Student: The target is the phosphomevalonate dehydratase small subunit-like domain-containing protein from Nitrososphaeria.

Target sequence: MEINCKKIVKGKTEGSILLLQKPINFLGMANTKTGEITISNQGQRTYKLRDKILVFPNSVGSSVGAYTIFALKYNTNSPNGMICTNKVDITTASGCAISDIPLALIDQDNYNLLVRTIDSYSIQSNEIRVTLDTEREIINVDLNKSL

Starting minibinder sequence: YLEKAFKEFKNYKGFVSVKSKRFFENGEIKKLKAEIVFKSGYPFEAFDAIVQLLDAFLKEYGVLYTDLKVKLKDEELKGLGKNKYKVEIIRIN

Predicted structure:
Amino acid sequence: MEINCKKIVKGKTEGSILLLQKPINFLGMANTKTGEITISNQGQRTYKLRDKILVFPNSVGSSVGAYTIFALKYNTNSPNGMICTNKVDITTASGCAISDIPLALIDQDNYNLLVRTIDSYSIQSNEIRVTLDTEREIINVDLNKSL
Amino acid sequence: YLEKAFKEFKNYKGFVSVKSKRFFENGEIKKLKAEIVFKSGYPFEAFDAIVQLLDAFLKEYGVLYTDLKVKLKDEELKGLGKNKYKVEIIRIN
Repeated sequence: MEINCKKIVKGKTEGSILLLQKPINFLGMANTKTGEITISNQGQRTYKLRDKILVFPNSVGSSVGAYTIFALKYNTNSPNGMICTNKVDITTASGCAISDIPLALIDQDNYNLLVRTIDSYSIQSNEIRVTLDTEREIINVDLNKSL
Repeated sequence: YLEKAFKEFKNYKGFVSVKSKRFFENGEIKKLKAEIVFKSGYPFEAFDAIVQLLDAFLKEYGVLYTDLKVKLKDEELKGLGKNKYKVEIIRIN
């Protein structure tokens, strides 16, 4: 299934989708040595960023978050790509640019389609693979059933 | 935009120096190379300066991140208590 996006930082990549519904303070929430992000919502949840396509609204906090993104990449603990769902902030854009991490933006309609697709597929306990191609401005969601 | 950003670098704690060189092809900007030096222990200030440099470049030349390739190297100047940040901003369109 293909979803349209707007390119922000050039690249093509793939990974397992990690969808977070709240803005990210990269400096405060990410551990660059472990590649884990901790979200204090409904109790603290910890997620690995490595090999993921990270989907989130935007970053918050100071531009120092760009340092965190760069350190994640240096330690080979960064997401393979990022997708913003609300806006593209200077911290995310600059962090991805200096780290060579593909970045795109999706609108509300495409975000809603992506969420519905994930929810319908999660019942099968399958990892959902996504390809982000910013040159073609396409997100390809792999709905292939694991055999 | 660039000149203003460079002047404001002196306000960062730990800032030591900056130098830059711009490269033009056919009268259009092609590349900017910058070397930004900070005392060791100020990576937050250094990266904020790098972000401001990138933002100033976009504004100065009316380009977007999708028009650019950015390269960054962080070199520790051992024995001097300083880090050198080599930034290359390359226009690819």

Tutor: Every verdict on binding comes from a predicted interface, so structures and outcomes alike are computed, not measured.

Student: Does editing the binder's phenylalanine 47 to isoleucine weaken binding?

Tutor: Yes, it is predicted to. Phe47, on the binder's second helix, rests against the target's Tyr67, Phe70 and Ile98. The mutant has no reliable bound structure, so I can only infer that a shorter, branched side chain cannot replace the ring. The starting design remains our template, the best design so far, on which each edit is made.

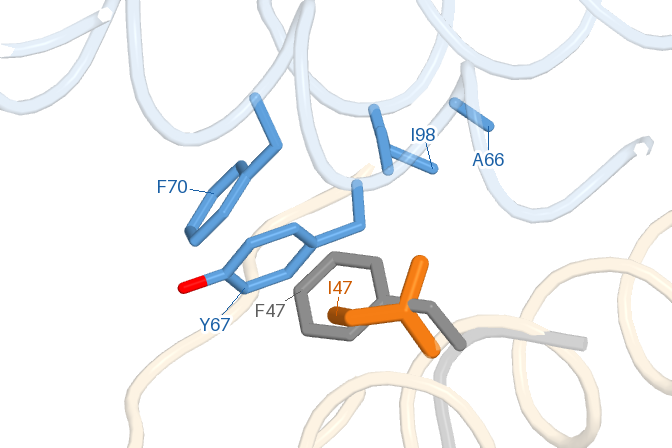
Phenylalanine 47 to isoleucine, with the old side chain in gray, the new one in orange, and target residues Ala66, Tyr67, Phe70 and Ile98 in blue. The close-ups each come from a single predicted structure, whose polar contacts are dashed; the description keeps to bonds found in a majority of the models.

Student: How would phenylalanine 47 to leucine change the binder's engagement with the target?

Tutor: It greatly weakens predicted engagement, and this mutant cannot be placed with confidence either. Leucine is hydrophobic too, which suggests that the target's Tyr67 and Phe70 favor the size and flat face of phenylalanine. Phe47 stays.

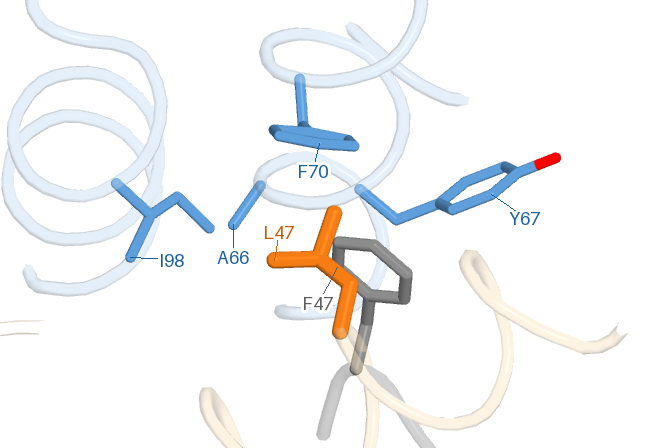
Phenylalanine 47 to leucine, beside target Tyr67, Phe70 and Ile98.

Student: Would the tyrosine 65 to leucine mutant bind better or worse than the template?

Tutor: Far better, by prediction, and it becomes the template. In a binder loop, Tyr65 touches the target's Val9, Ala93, Ser94 and Ala97. Leu65 keeps only the two alanines, and binder Val51 loses its contact with target Ser63. Losing contacts hardly explains a gain, though a compact nonpolar side chain may fit against those alanines more comfortably.

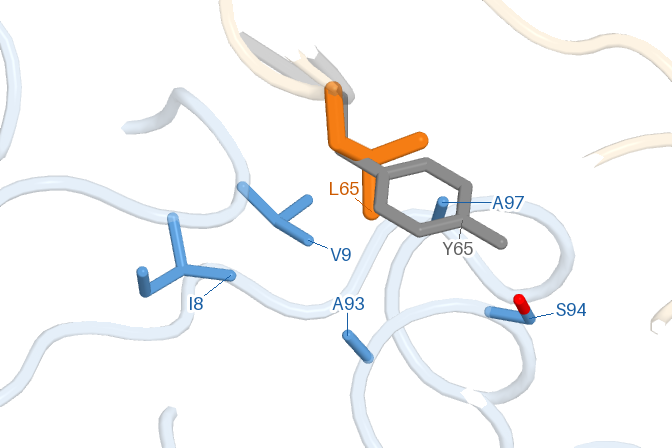
Tyrosine 65 to leucine, beside target Val9, Ala93, Ser94 and Ala97.

Student: Does binding rise after phenylalanine 44 to leucine?

Tutor: No, predicted binding falls sharply. Phe44, on the binder's second helix, lies against target Leu27, Val64 and Tyr67. No trustworthy arrangement emerges with leucine, which perhaps covers too little of that hydrophobic patch. The template keeps Phe44.

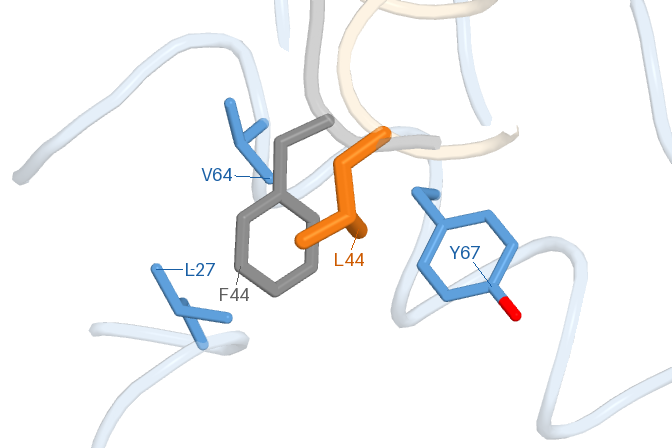
Phenylalanine 44 to leucine, near target Leu27, Val64 and Tyr67.

Student: Should I expect threonine 66 to serine to leave binding intact, or change it?

Tutor: Expect a change for the better. The binder's loop residue Thr66 touches target Lys7 and makes a backbone-to-backbone hydrogen bond with target Ile8. Serine keeps both and also packs against Ile8, so dropping the methyl group may let the loop settle against that strand. The template now carries Leu65 and Ser66.

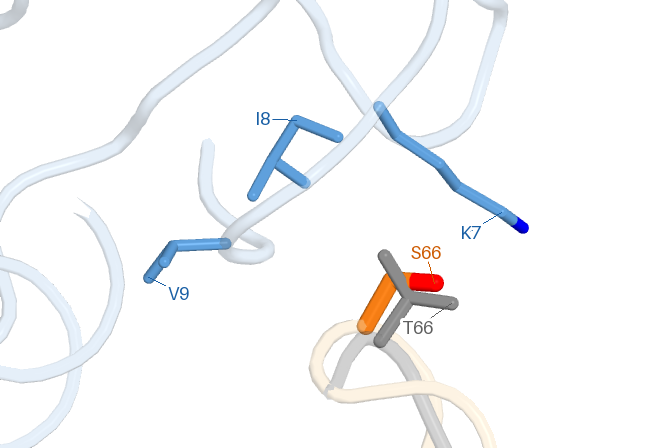
Threonine 66 to serine, alongside target Lys7, Ile8 and Val9.

Student: Does aspartate 55 to leucine weaken binding?

Tutor: Yes, severely, according to the prediction. Asp55, on the binder's second helix, touches target Ile90. Leucine might seem a natural partner for isoleucine, yet the mutant has no dependable placement. That contact does not explain the loss, and Asp55 stays.

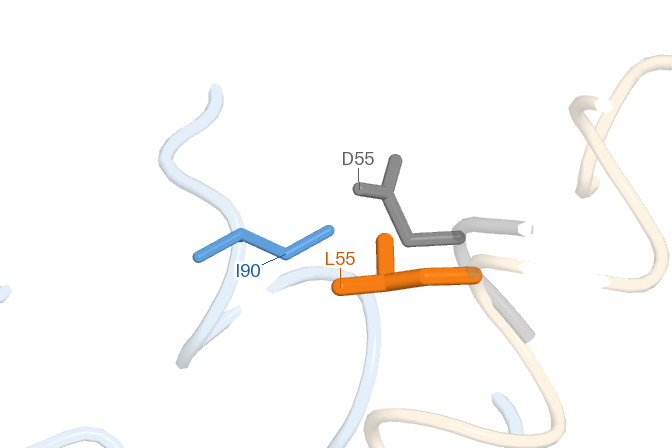
Aspartate 55 to leucine, next to target Ile90.

Student: What would phenylalanine 44 to glutamate do to engagement with the target?

Tutor: It greatly weakens modelled engagement. Glu44 still meets target Val64 and Tyr67, as Phe44 does in the current template. Meanwhile, binder Asp48 gains a contact with target Val64, and binder Phe47 loses target Ile98. The likely cost is putting a charge against a nonpolar patch, so the edit is dropped.

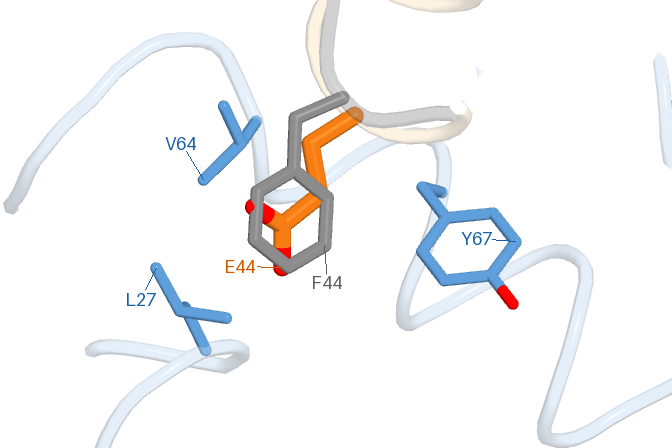
Phenylalanine 44 to glutamate, near target Leu27, Val64 and Tyr67.

Student: Would valine 51 to leucine give a better or worse binder than the template?

Tutor: A much worse one, in the prediction. From the binder's second helix, Val51 nestles among target Ile90, Thr91 and Ser94. The mutant's position is uncertain, but the space may be too tight for a longer side chain. Val51 stays.

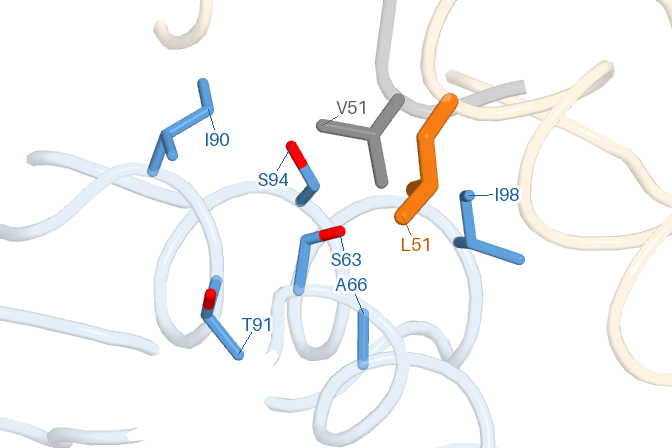
Valine 51 to leucine, with target residues including Ile90, Thr91 and Ser94.

Student: Does binding go up with aspartate 48 to tyrosine?

Tutor: No, predicted binding stays about flat. Asp48, on the binder's second helix, only grazes target Ser63. Tyrosine makes fuller contact with that serine to no clear benefit, which suggests a peripheral position. The template is unchanged.

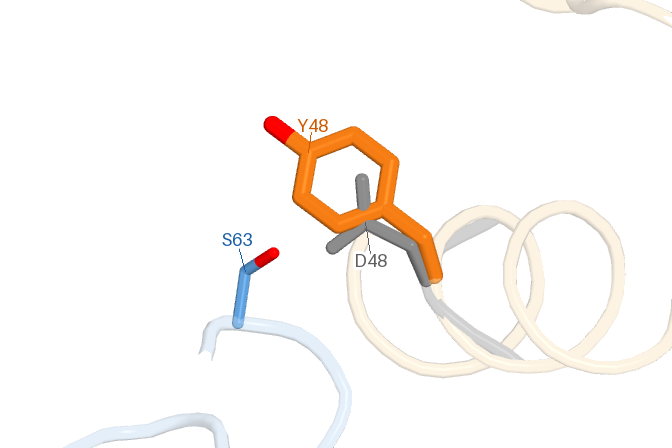
Aspartate 48 to tyrosine, next to target Ser63.

Student: Would serine 66 to alanine leave binding intact, or alter it?

Tutor: It is predicted to leave it intact. Like serine, alanine touches target Lys7 and Ile8 and holds the backbone hydrogen bond to Ile8. The hydroxyl therefore seems dispensable, with small size mattering more. Without a clear gain, the template keeps Ser66.

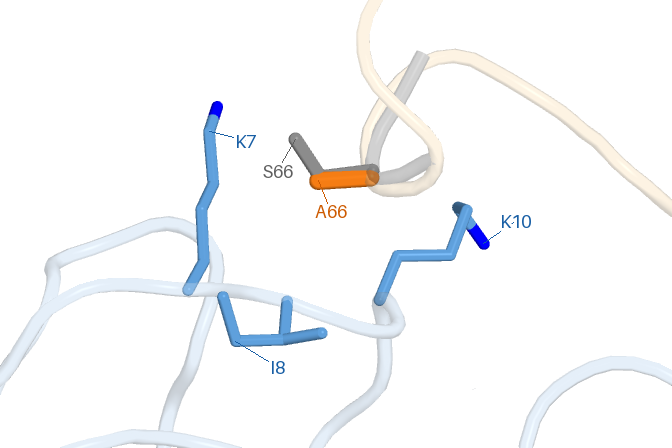
Serine 66 to alanine, alongside target Lys7, Ile8 and Lys10.

Student: Is binding weakened by leucine 72 to lysine?

Tutor: Yes, the predicted loss is large. Leu72, on the binder's third strand, sits against target Phe70 and Ile98, both of which binder Phe47 also touches. The mutant yields no convincing complex, plausibly because a charge is unwelcome in that hydrophobic cluster. Leu72 stays.

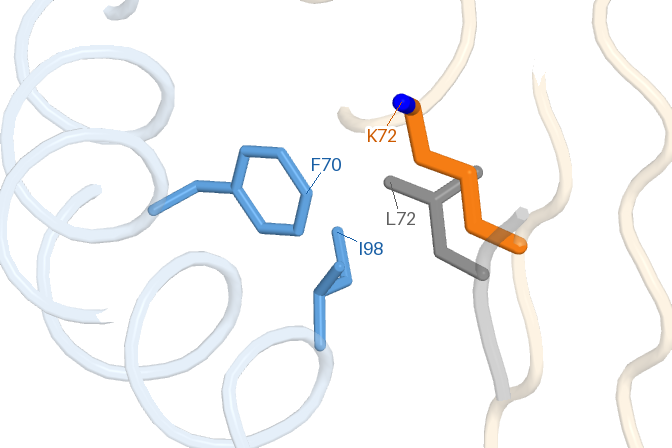
Leucine 72 to lysine, beside target Phe70 and Ile98.

Student: How would lysine 69 to glutamate affect engagement?

Tutor: Computed engagement is much weaker, so Lys69 stays. Neither residue makes steady target contact from this spot on the binder's third strand. Elsewhere, though, binder Leu65, Ser66 and Val70 lose the packing they have in the template against target Val9, Ile8 and Ile98, respectively. In the starting design Lys69 forms a salt bridge with target Asp100, so charge repulsion is a possible cause.

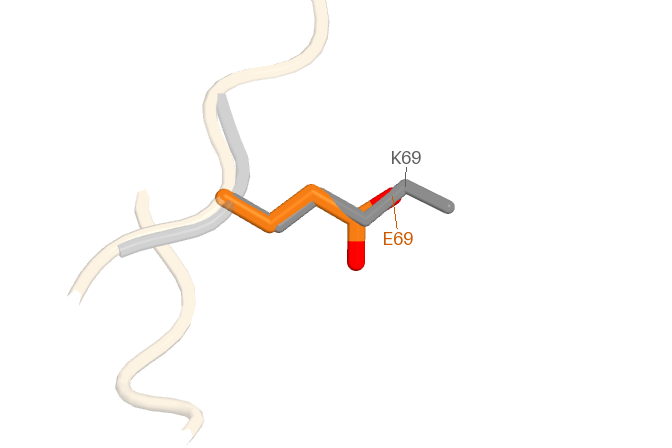
Lysine 69 to glutamate, with the old binder laid onto the new pose and no target residue close enough to draw.

Student: Would the leucine 54 to alanine mutant bind better or worse than the template?

Tutor: Far worse, the prediction says. Leu54, on the binder's second helix, contacts target Ser94, and the mutant cannot be reliably positioned. Alanine may leave a gap at the interface or within the binder itself. The template keeps Leu54.

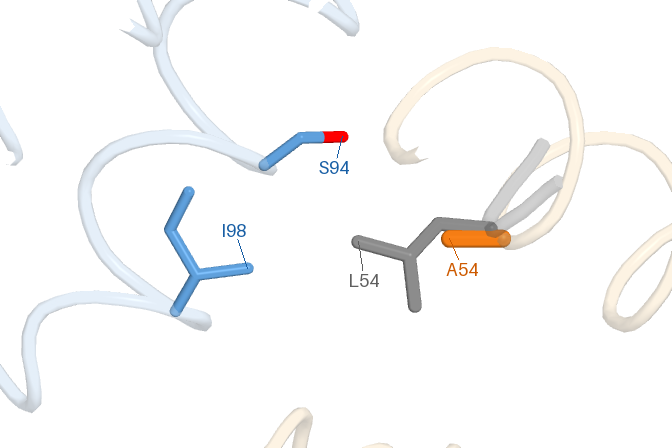
Leucine 54 to alanine, with the mutant laid onto the template's pose near target Ser94 and Ile98.

Student: Does binding rise after phenylalanine 47 to tryptophan?

Tutor: No, it is predicted to fall steeply. Tryptophan keeps target Tyr67, Phe70 and Ile98 and adds Ala66, but binder Pro43 loses Tyr67 and binder Leu72 loses Phe70. Binder Val51 also trades target Thr91 for Ser63. The larger ring seems to disturb its neighbors' packing, so Phe47 stays.

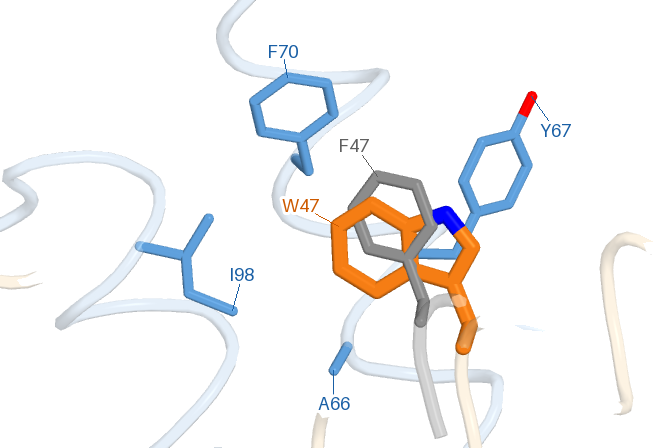
Phenylalanine 47 to tryptophan, among target Ala66, Tyr67, Phe70 and Ile98.

Student: Should I expect aspartate 55 to arginine to preserve binding, or change it?

Tutor: Expect a large change for the worse. Asp55 lies against target Ile90, whereas the arginine mutant finds no well-defined position. Since leucine also fares badly, aspartate's short length or negative charge may matter, but the contacts cannot say which. Asp55 is retained.

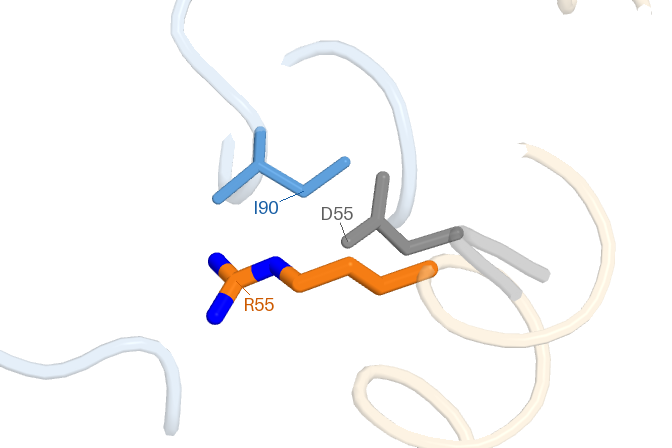
Aspartate 55 to arginine, next to target Ile90.

Student: Does aspartate 48 to histidine weaken binding?

Tutor: No, predicted binding looks unaffected. Histidine merely brushes target Ser63, just as aspartate does. Together with tyrosine, this points to a tolerant position, and the template stays as it is.

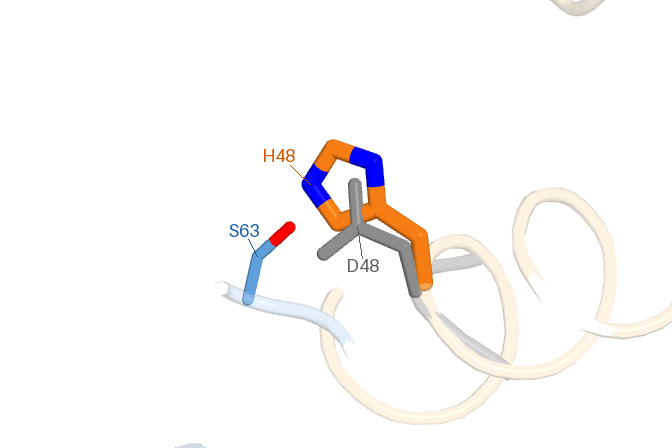
Aspartate 48 to histidine, next to target Ser63.

Student: How would serine 66 to aspartate change engagement?

Tutor: It weakens modelled engagement a great deal. Aspartate still touches target Lys7 but loses both the packing and the backbone hydrogen bond with Ile8, while binder Leu65 loses target Val9. Despite the nearby lysine, a carboxylate seems to fit poorly against this strand. Ser66 stays.

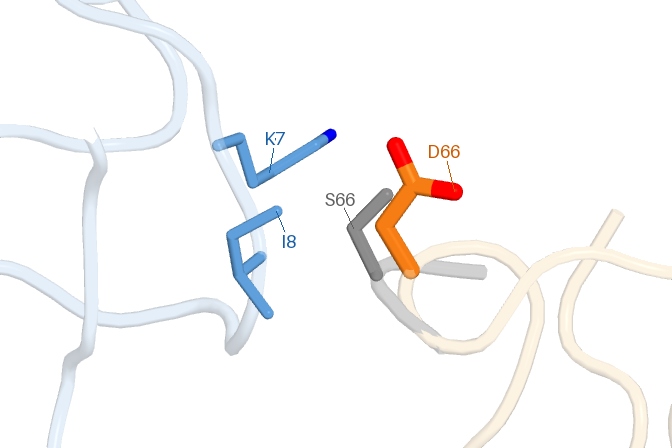
Serine 66 to aspartate, alongside target Lys7 and Ile8.

Student: Would the serine 66 to tryptophan mutant bind better or worse than the template?

Tutor: Much worse, by prediction, so it is set aside. Tryptophan keeps serine's contacts and adds target Val9, Lys10, Thr134 and Glu135, while binder Phe44 gains target Leu27. These extra contacts do not account for the loss, though the bulky ring might crowd the site or shield polar groups from water.

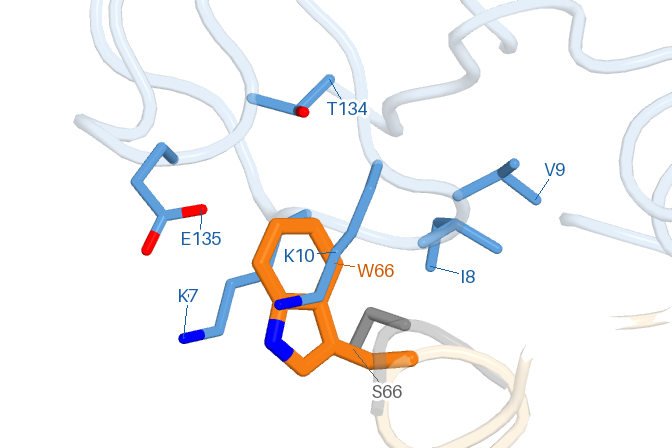
Serine 66 to tryptophan, among target Lys7, Ile8, Val9, Lys10, Thr134 and Glu135.

Student: Does binding increase with valine 51 to isoleucine?

Tutor: No, computed binding drops sharply. Isoleucine retains target Ile90, Thr91 and Ser94 and also reaches Ser63 and Ala66, but binder Asp55 loses Ile90. As with leucine, one extra carbon may be more than the space allows. The template keeps Val51.

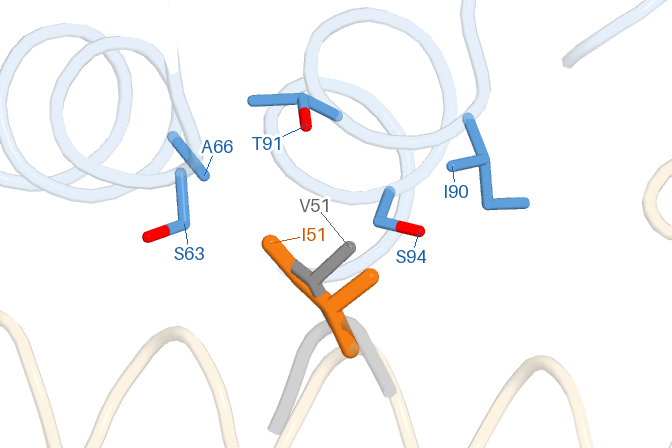
Valine 51 to isoleucine, among target Ser63, Ala66, Ile90, Thr91 and Ser94.

Student: Which design ranks highest overall?

Tutor: The one carrying tyrosine 65 to leucine and threonine 66 to serine. It is predicted to bind far better than the starting design, and its interface is modelled with confidence.

Final sequence: YLEKAFKEFKNYKGFVSVKSKRFFENGEIKKLKAEIVFKSGYPFEAFDAIVQLLDAFLKEYGVLLSDLKVKLKDEELKGLGKNKYKVEIIRIN

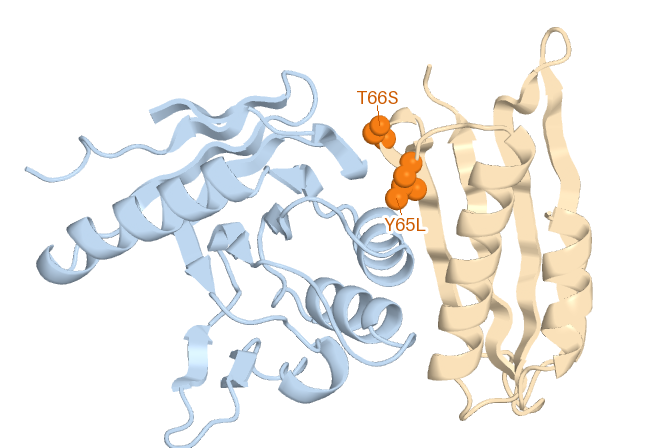
The whole final complex, with the target in pale blue, the binder in pale orange, and the changed side chains, Leu65 and Ser66, as orange spheres.

Student: So what does this target want from a binder?

Tutor: The predictions favor closely fitted hydrophobic side chains. On the binder's second helix, they prefer Phe44 against target Val64 and Tyr67, Phe47 against Tyr67, Phe70 and Ile98, and the small Val51 against Ile90, Thr91 and Ser94. Binder Leu54 and Asp55 continue that face over target Ser94 and Ile90, while binder Leu72 adds nonpolar cover for target Phe70 and Ile98. Binder Pro43, Val70 and Ile92 also make contact, but no edit tests them.

In the binder's loop, the predictions favor leucine over tyrosine at 65, facing target Val9, Ala93 and Ala97. At 66 they favor a small, uncharged serine or alanine, with its backbone bonded to target Ile8. Binder position 48 accepts aspartate, tyrosine or histidine about equally.

They argue against putting charge at binder positions 44, 66 or 72, reversing the charge of Lys69, or replacing Asp55 with leucine or arginine. They also disfavor smaller side chains at 44, 47 and 54, and bulkier ones at 47, 51 and 66, even when the larger residue touches more of the target.